Antibody mutations against a bacterial AMP-binding enzyme C-terminal domain-containing protein

Target, AMP-binding enzyme C-terminal domain-containing protein: MIIRGGENVYCVEVENALFTHPEVTDAAVVGIPDRILGEEVGAVIQVRSQATLSEEALRHYLSERLAAFKVPCRIEMLREPLPRNANGKILKAELKLRFIAADTPSR

Starting antibody Fv, numbered sequentially along each chain: VH: QVQLVESGAEVKKPGSSVKVSCKASGGSSNLPLVSWVRQAPGRGLEWMGRFEIMFDKANYAQNFPGRVTITADKSTSTVYMELRSLTSDDTAVYYCARLMNGSIMDVWGQGTMVTVSS VL: AIRMTQSPSTLSASVGDRVTITCRASQTISGYLAWYQQKPGKAPKLLIYDVDILQSGVPSRFSGSGSGTEFTLTISSLQPDDFATYYCQQTDTSGRWTFGQGTRLEIK

Every structure and effect described here is predicted, and none is measured.

1. Heavy-chain Pro32→Asn changes a CDR-H1 residue that has no lasting contact with the target. The modelled interaction gets stronger, and the mutation enters the parent sequence, the best design so far. The asparagine hydrogen-bonds to the backbone of target Asn16, which a proline side chain cannot do, and this probably explains the gain.

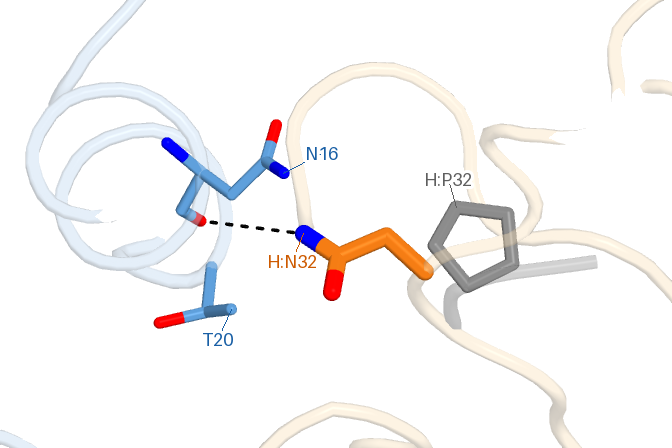
Heavy-chain Pro32→Asn near target Asn16 and Thr20, with the old side chain gray, the new one orange and target residues blue. Throughout, dashed lines are the polar contacts of just the one model drawn; a bond that most other predictions lack is treated as absent in the text.

2. Heavy-chain Leu33→Lys replaces a CDR-H1 side chain resting against target Thr20. The variant is far inferior by the score, so leucine stays. No reliable binding arrangement emerges, perhaps because a charged amine is costly to bury where a nonpolar group fits.

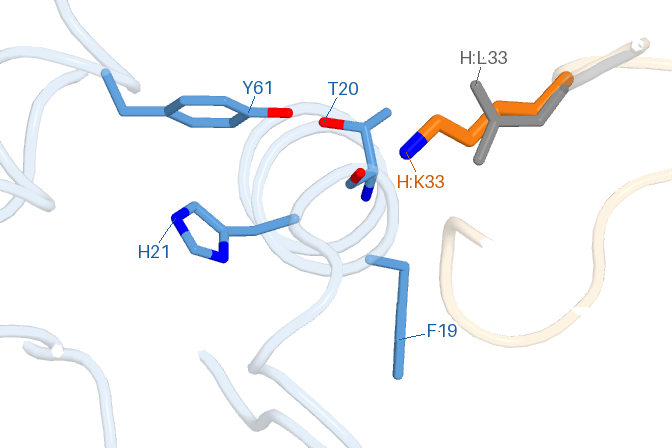
Heavy-chain Leu33→Lys, overlaid on the parent complex near target Phe19, Thr20 and Tyr61.

3. Light-chain Gly95→Asp adds a side chain where CDR-L3 just grazes target Pro22. The predicted effect is strongly negative, and glycine is retained. The complex cannot be modelled with confidence, but a carboxylate would plausibly lose water beside the proline ring without gaining a polar partner.

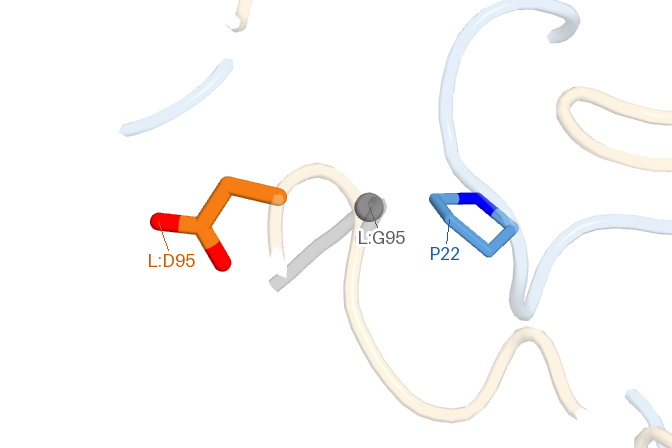
Light-chain Gly95→Asp, overlaid on the parent complex beside target Pro22.

4. Heavy-chain Met54→His alters a CDR-H2 residue lying against target Glu13 and Asn16. Predicted affinity increases, and histidine is carried forward. It keeps only the Asn16 contact, while heavy-chain Lys57 now reaches target Glu64 and heavy-chain Asn101 meets target Thr25. The benefit may therefore come from a shift in how the loops sit.

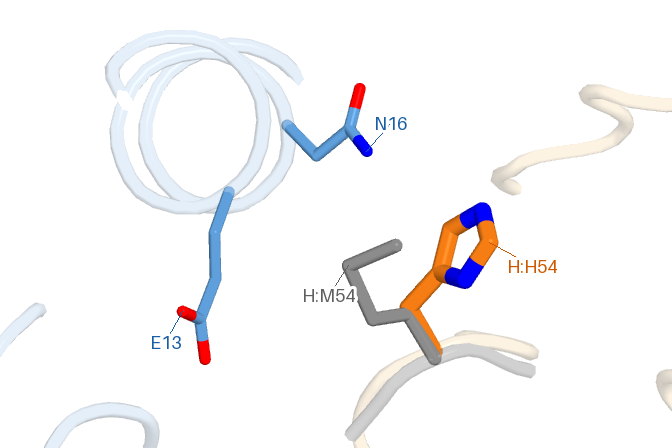
Heavy-chain Met54→His with target Glu13 and Asn16.

5. This trial combines heavy-chain Lys57→Arg + heavy-chain Asn101→Gly + light-chain Tyr32→Arg. The lysine touches target Glu64 and Arg65, and the CDR-H3 asparagine touches target Thr25. The CDR-L1 tyrosine lies against target Glu23, Arg48 and Gln50, hydrogen-bonding to Glu23 and the Ala51 backbone. The set is predicted to destabilize the complex greatly and is dropped. Without a dependable structure or separate tests, no single mutation can be blamed.

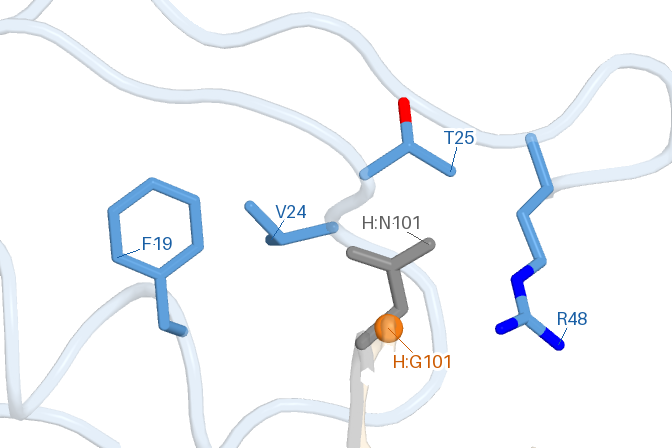
Heavy-chain Asn101→Gly with target Phe19, Val24, Thr25 and Arg48.

6. Next comes heavy-chain Asn101→Pro + light-chain Tyr32→Arg + light-chain Thr93→Tyr. The asparagine and tyrosine start with the contacts just described, and the CDR-L3 threonine touches target Glu23. The variant is superior by the score and becomes the parent sequence. Proline settles against target Phe19 and Thr25, while the new tyrosine only brushes target Pro22 and Glu23. Arginine hydrogen-bonds to the target Pro22 backbone and lies against target Arg48 despite their like charges. Nonpolar packing and the backbone bond may both help, although the credit cannot be divided.

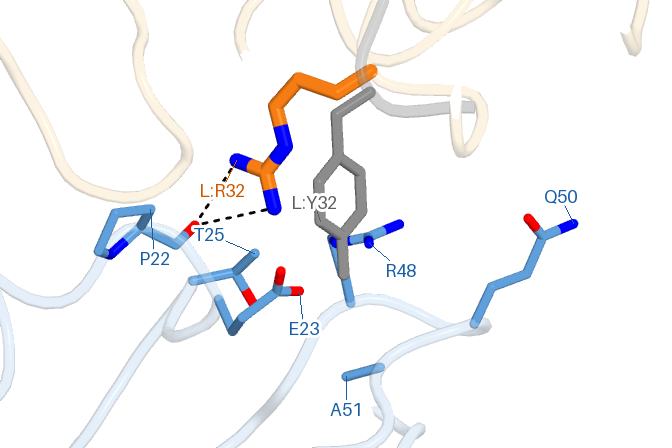
Light-chain Tyr32→Arg with target Pro22, Glu23 and Arg48.

7. Heavy-chain Phe55→His changes the CDR-H2 ring nestled among target Asn16, Ala17, Thr20 and Arg65, all in helices. Predicted affinity decreases sharply, so phenylalanine remains. Histidine retains only Ala17 and Arg65, and heavy-chain His54 loses target Asn16. A smaller, more polar ring apparently covers this surface poorly.

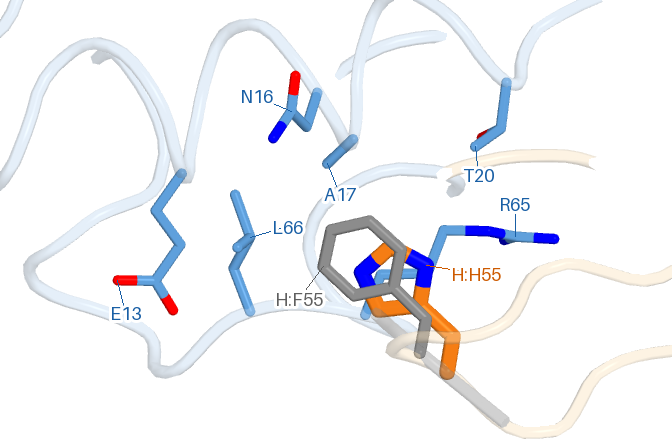
Heavy-chain Phe55→His with target Asn16, Ala17, Thr20 and Arg65.

8. Heavy-chain Ser103→Phe enlarges a CDR-H3 residue in marginal contact with target Pro22. The predicted effect is roughly neutral, and serine stays. The ring packs against Pro22, but heavy-chain Arg50 loses its hydrogen bond to the target Thr20 backbone, and heavy-chain Pro101 leaves target Thr25. Gain and losses seem to cancel.

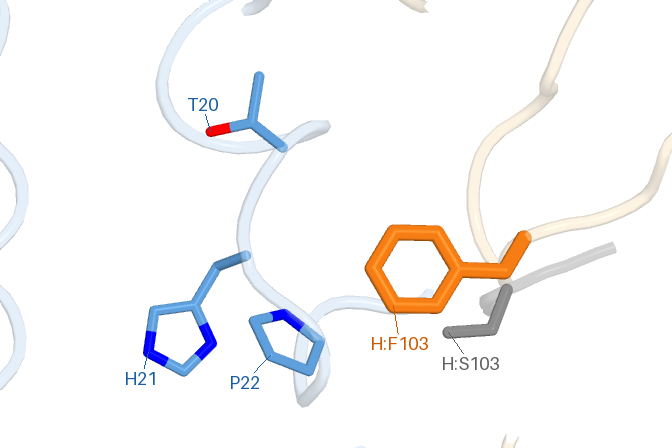
Heavy-chain Ser103→Phe with target Thr20, His21 and Pro22.

9. Heavy-chain His54→Met + heavy-chain Ser103→Asn + light-chain Arg32→Tyr joins two reversions to a new mutation. Beforehand, histidine touches target Asn16, serine skims target Pro22, and arginine engages the target's Pro22 backbone and Arg48. The modelled interaction gets weaker, leaving the parent sequence unchanged. Methionine contacts target Glu13 and Asn16, asparagine bonds to the target Thr20 backbone and touches Pro22, and tyrosine meets target Glu23 and Arg48. Light-chain Asp50 also gains a salt bridge to target Arg48. Losses may outweigh these gains: the Pro22 backbone bond disappears, heavy-chain Phe55 leaves target Asn16, and heavy-chain Lys57 leaves target Glu64.

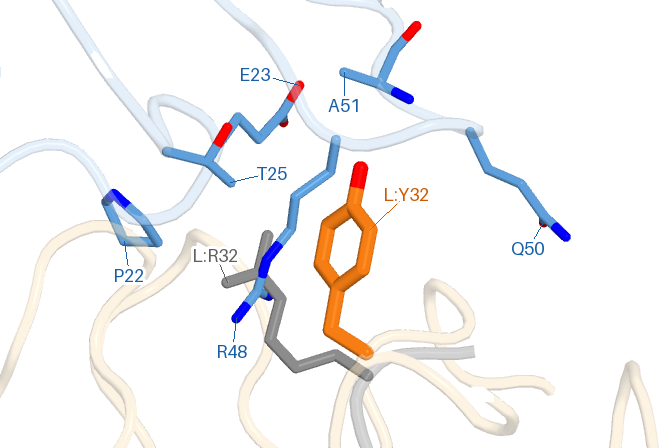
Light-chain Arg32→Tyr with target Pro22, Glu23 and Arg48.

10. Heavy-chain Asn32→Pro restores the starting residue where asparagine touches target Asn16 and bonds to its backbone. The result is far inferior by the score, and asparagine is kept. The antibody's placement becomes uncertain, but the outcome agrees with trial 1 and suggests that this hydrogen bond still matters.

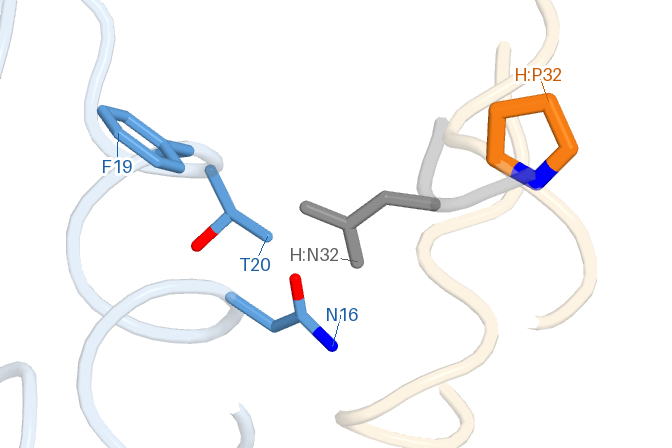
Heavy-chain Asn32→Pro, overlaid on the parent complex near target Asn16, Phe19 and Thr20.

11. Heavy-chain Pro101→Gln replaces the ring that sits against target Phe19 and Thr25. Predicted affinity decreases steeply, so proline stays. Glutamine makes only glancing contact with these residues and their neighbours, and heavy-chain Lys57 loses target Glu64. Proline probably supplies compact packing and loop rigidity that a flexible, polar side chain lacks.

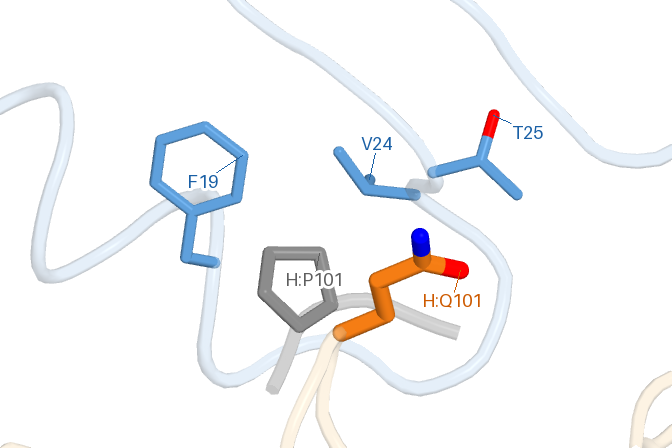
Heavy-chain Pro101→Gln with target Phe19, Val24 and Thr25.

12. Heavy-chain Phe55→Asp puts an acid in place of the ring contacting target Asn16, Ala17, Thr20 and Arg65. The modelled interaction gets much weaker, and the mutation is discarded. No trustworthy structure results. Aspartate could in principle pair with target Arg65, but that seems a poor substitute for broad nonpolar packing.

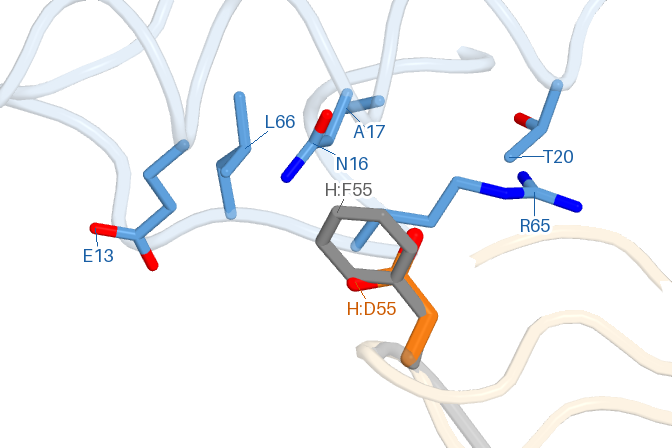
Heavy-chain Phe55→Asp, overlaid on the parent complex near target Asn16, Ala17, Thr20 and Arg65.

13. This trial makes heavy-chain His54→Thr + Phe55→Glu + Gly102→Asn. Histidine touches target Asn16, phenylalanine covers the same helical patch, and the CDR-H3 glycine shares a backbone-to-backbone hydrogen bond with target Val24. The predicted effect is strongly negative, and none is kept. The binding geometry is unresolved. Losing the ring could suffice, given trials 7 and 12, though the other mutations may contribute.

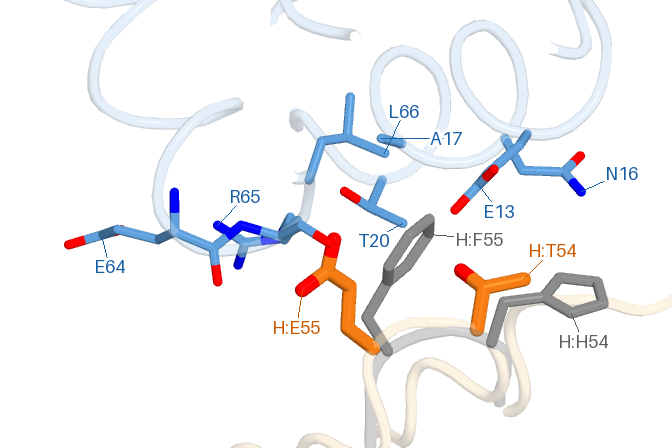
Heavy-chain His54→Thr + Phe55→Glu, overlaid on the parent complex near target Glu13, Asn16, Thr20 and Arg65.

14. Light-chain Gly95→Phe changes a residue that by now has no persistent target contact. It is predicted to stabilize the complex and joins the parent sequence. Both the new ring and light-chain Tyr93 pack against target Pro22, and the light-chain Gly31 backbone bonds to target Arg48, although heavy-chain Pro101 loses target Thr25. Together with trial 3, this suggests that the surface at target Pro22 suits an aromatic face better than a charge.

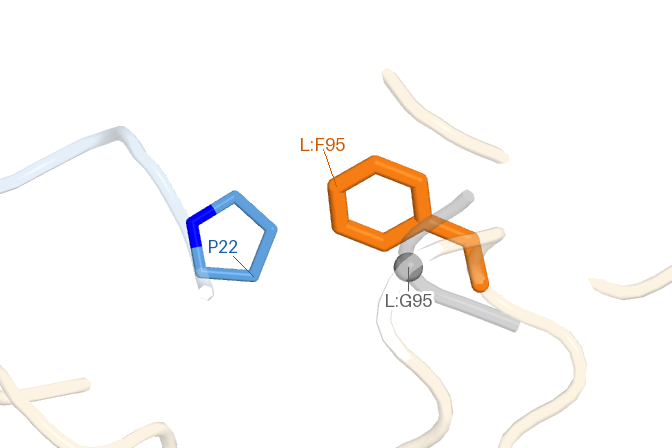
Light-chain Gly95→Phe with target Pro22.

15. Light-chain Arg32→Lys exchanges a side chain that lies against target Arg48 and hydrogen-bonds to target Thr25 and the Pro22 and Glu23 backbones. Predicted affinity decreases, so arginine remains. Lysine keeps the Arg48 contact but none of those bonds, and light-chain Gly31 loses its bond too, though heavy-chain Pro101 regains target Thr25. Since the charge is unchanged, arginine's advantage probably lies in its spread of hydrogen-bond donors.

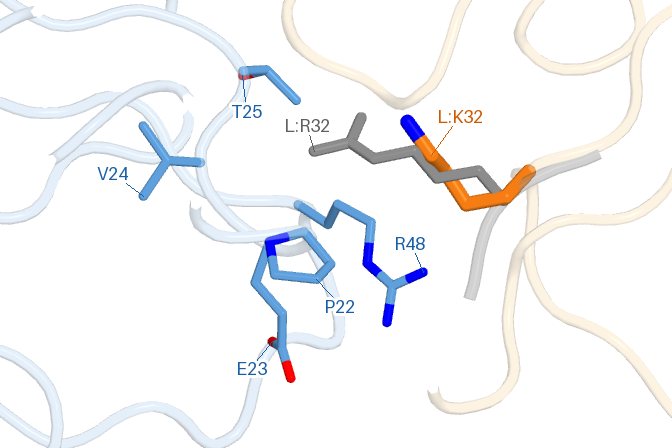
Light-chain Arg32→Lys with target Pro22, Glu23, Thr25 and Arg48.

16. Light-chain Asp50→Pro alters a CDR-L2 residue that now scarcely reaches target Arg48. The variant is inferior by the score and is set aside. Proline makes no consistent target contact. Light-chain Asp92 gains a salt bridge to target Arg48 and heavy-chain Pro101 regains target Thr25, but light-chain Gly31 loses its bond, and light-chain Arg32 loses those to target Glu23 and Thr25. The cost may thus be indirect, through a disturbed CDR-L1.

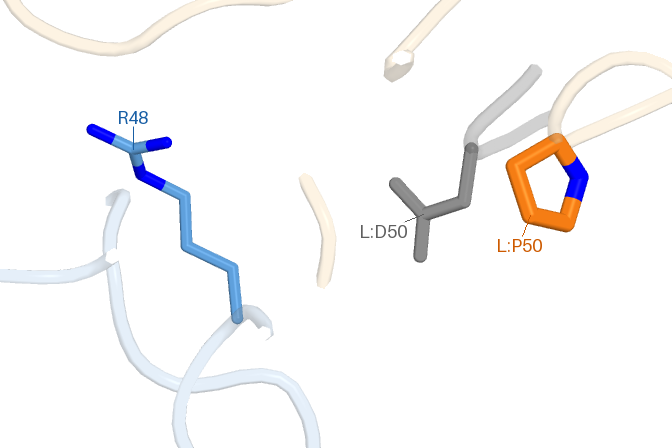
Light-chain Asp50→Pro with target Arg48.

The best design comes from trial 14 and carries heavy-chain Pro32→Asn + Met54→His + Asn101→Pro and light-chain Tyr32→Arg + Thr93→Tyr + Gly95→Phe. It is far superior to the start by the score, and its interface is predicted with confidence.

Final sequence: VH: QVQLVESGAEVKKPGSSVKVSCKASGGSSNLNLVSWVRQAPGRGLEWMGRFEIHFDKANYAQNFPGRVTITADKSTSTVYMELRSLTSDDTAVYYCARLMPGSIMDVWGQGTMVTVSS VL: AIRMTQSPSTLSASVGDRVTITCRASQTISGRLAWYQQKPGKAPKLLIYDVDILQSGVPSRFSGSGSGTEFTLTISSLQPDDFATYYCQQTDYSFRWTFGQGTRLEIK

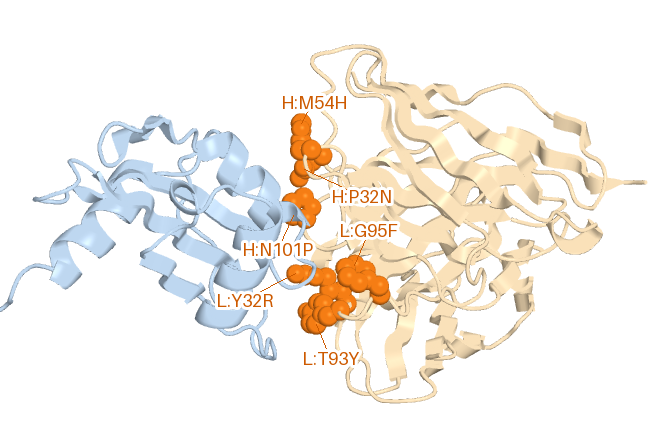
The final complex, with the target pale blue, the antibody pale orange and side chains that differ from the start as orange spheres.

On the target's helical patch around Asn16, Thr20 and Arg65, the predictions favor nonpolar packing by heavy-chain Phe55 and Leu33, with heavy-chain His54 alongside and heavy-chain Asn32 bonding to the target backbone. Heavy-chain Arg50 and Glu52 add hydrogen bonds and a salt bridge, respectively, though neither is tested by mutation. Nearby, the predictions favor compact heavy-chain Pro101 against target Phe19, aromatic light-chain Phe95 against target Pro22, and light-chain Arg32 donating hydrogen bonds to target Pro22, Glu23 and Thr25.

They disfavor polar or charged replacements at the nonpolar packing positions, lysine at light-chain position 32, and proline at heavy-chain position 32 or light-chain position 50. A new contact may bring no predicted gain when it displaces existing hydrogen bonds.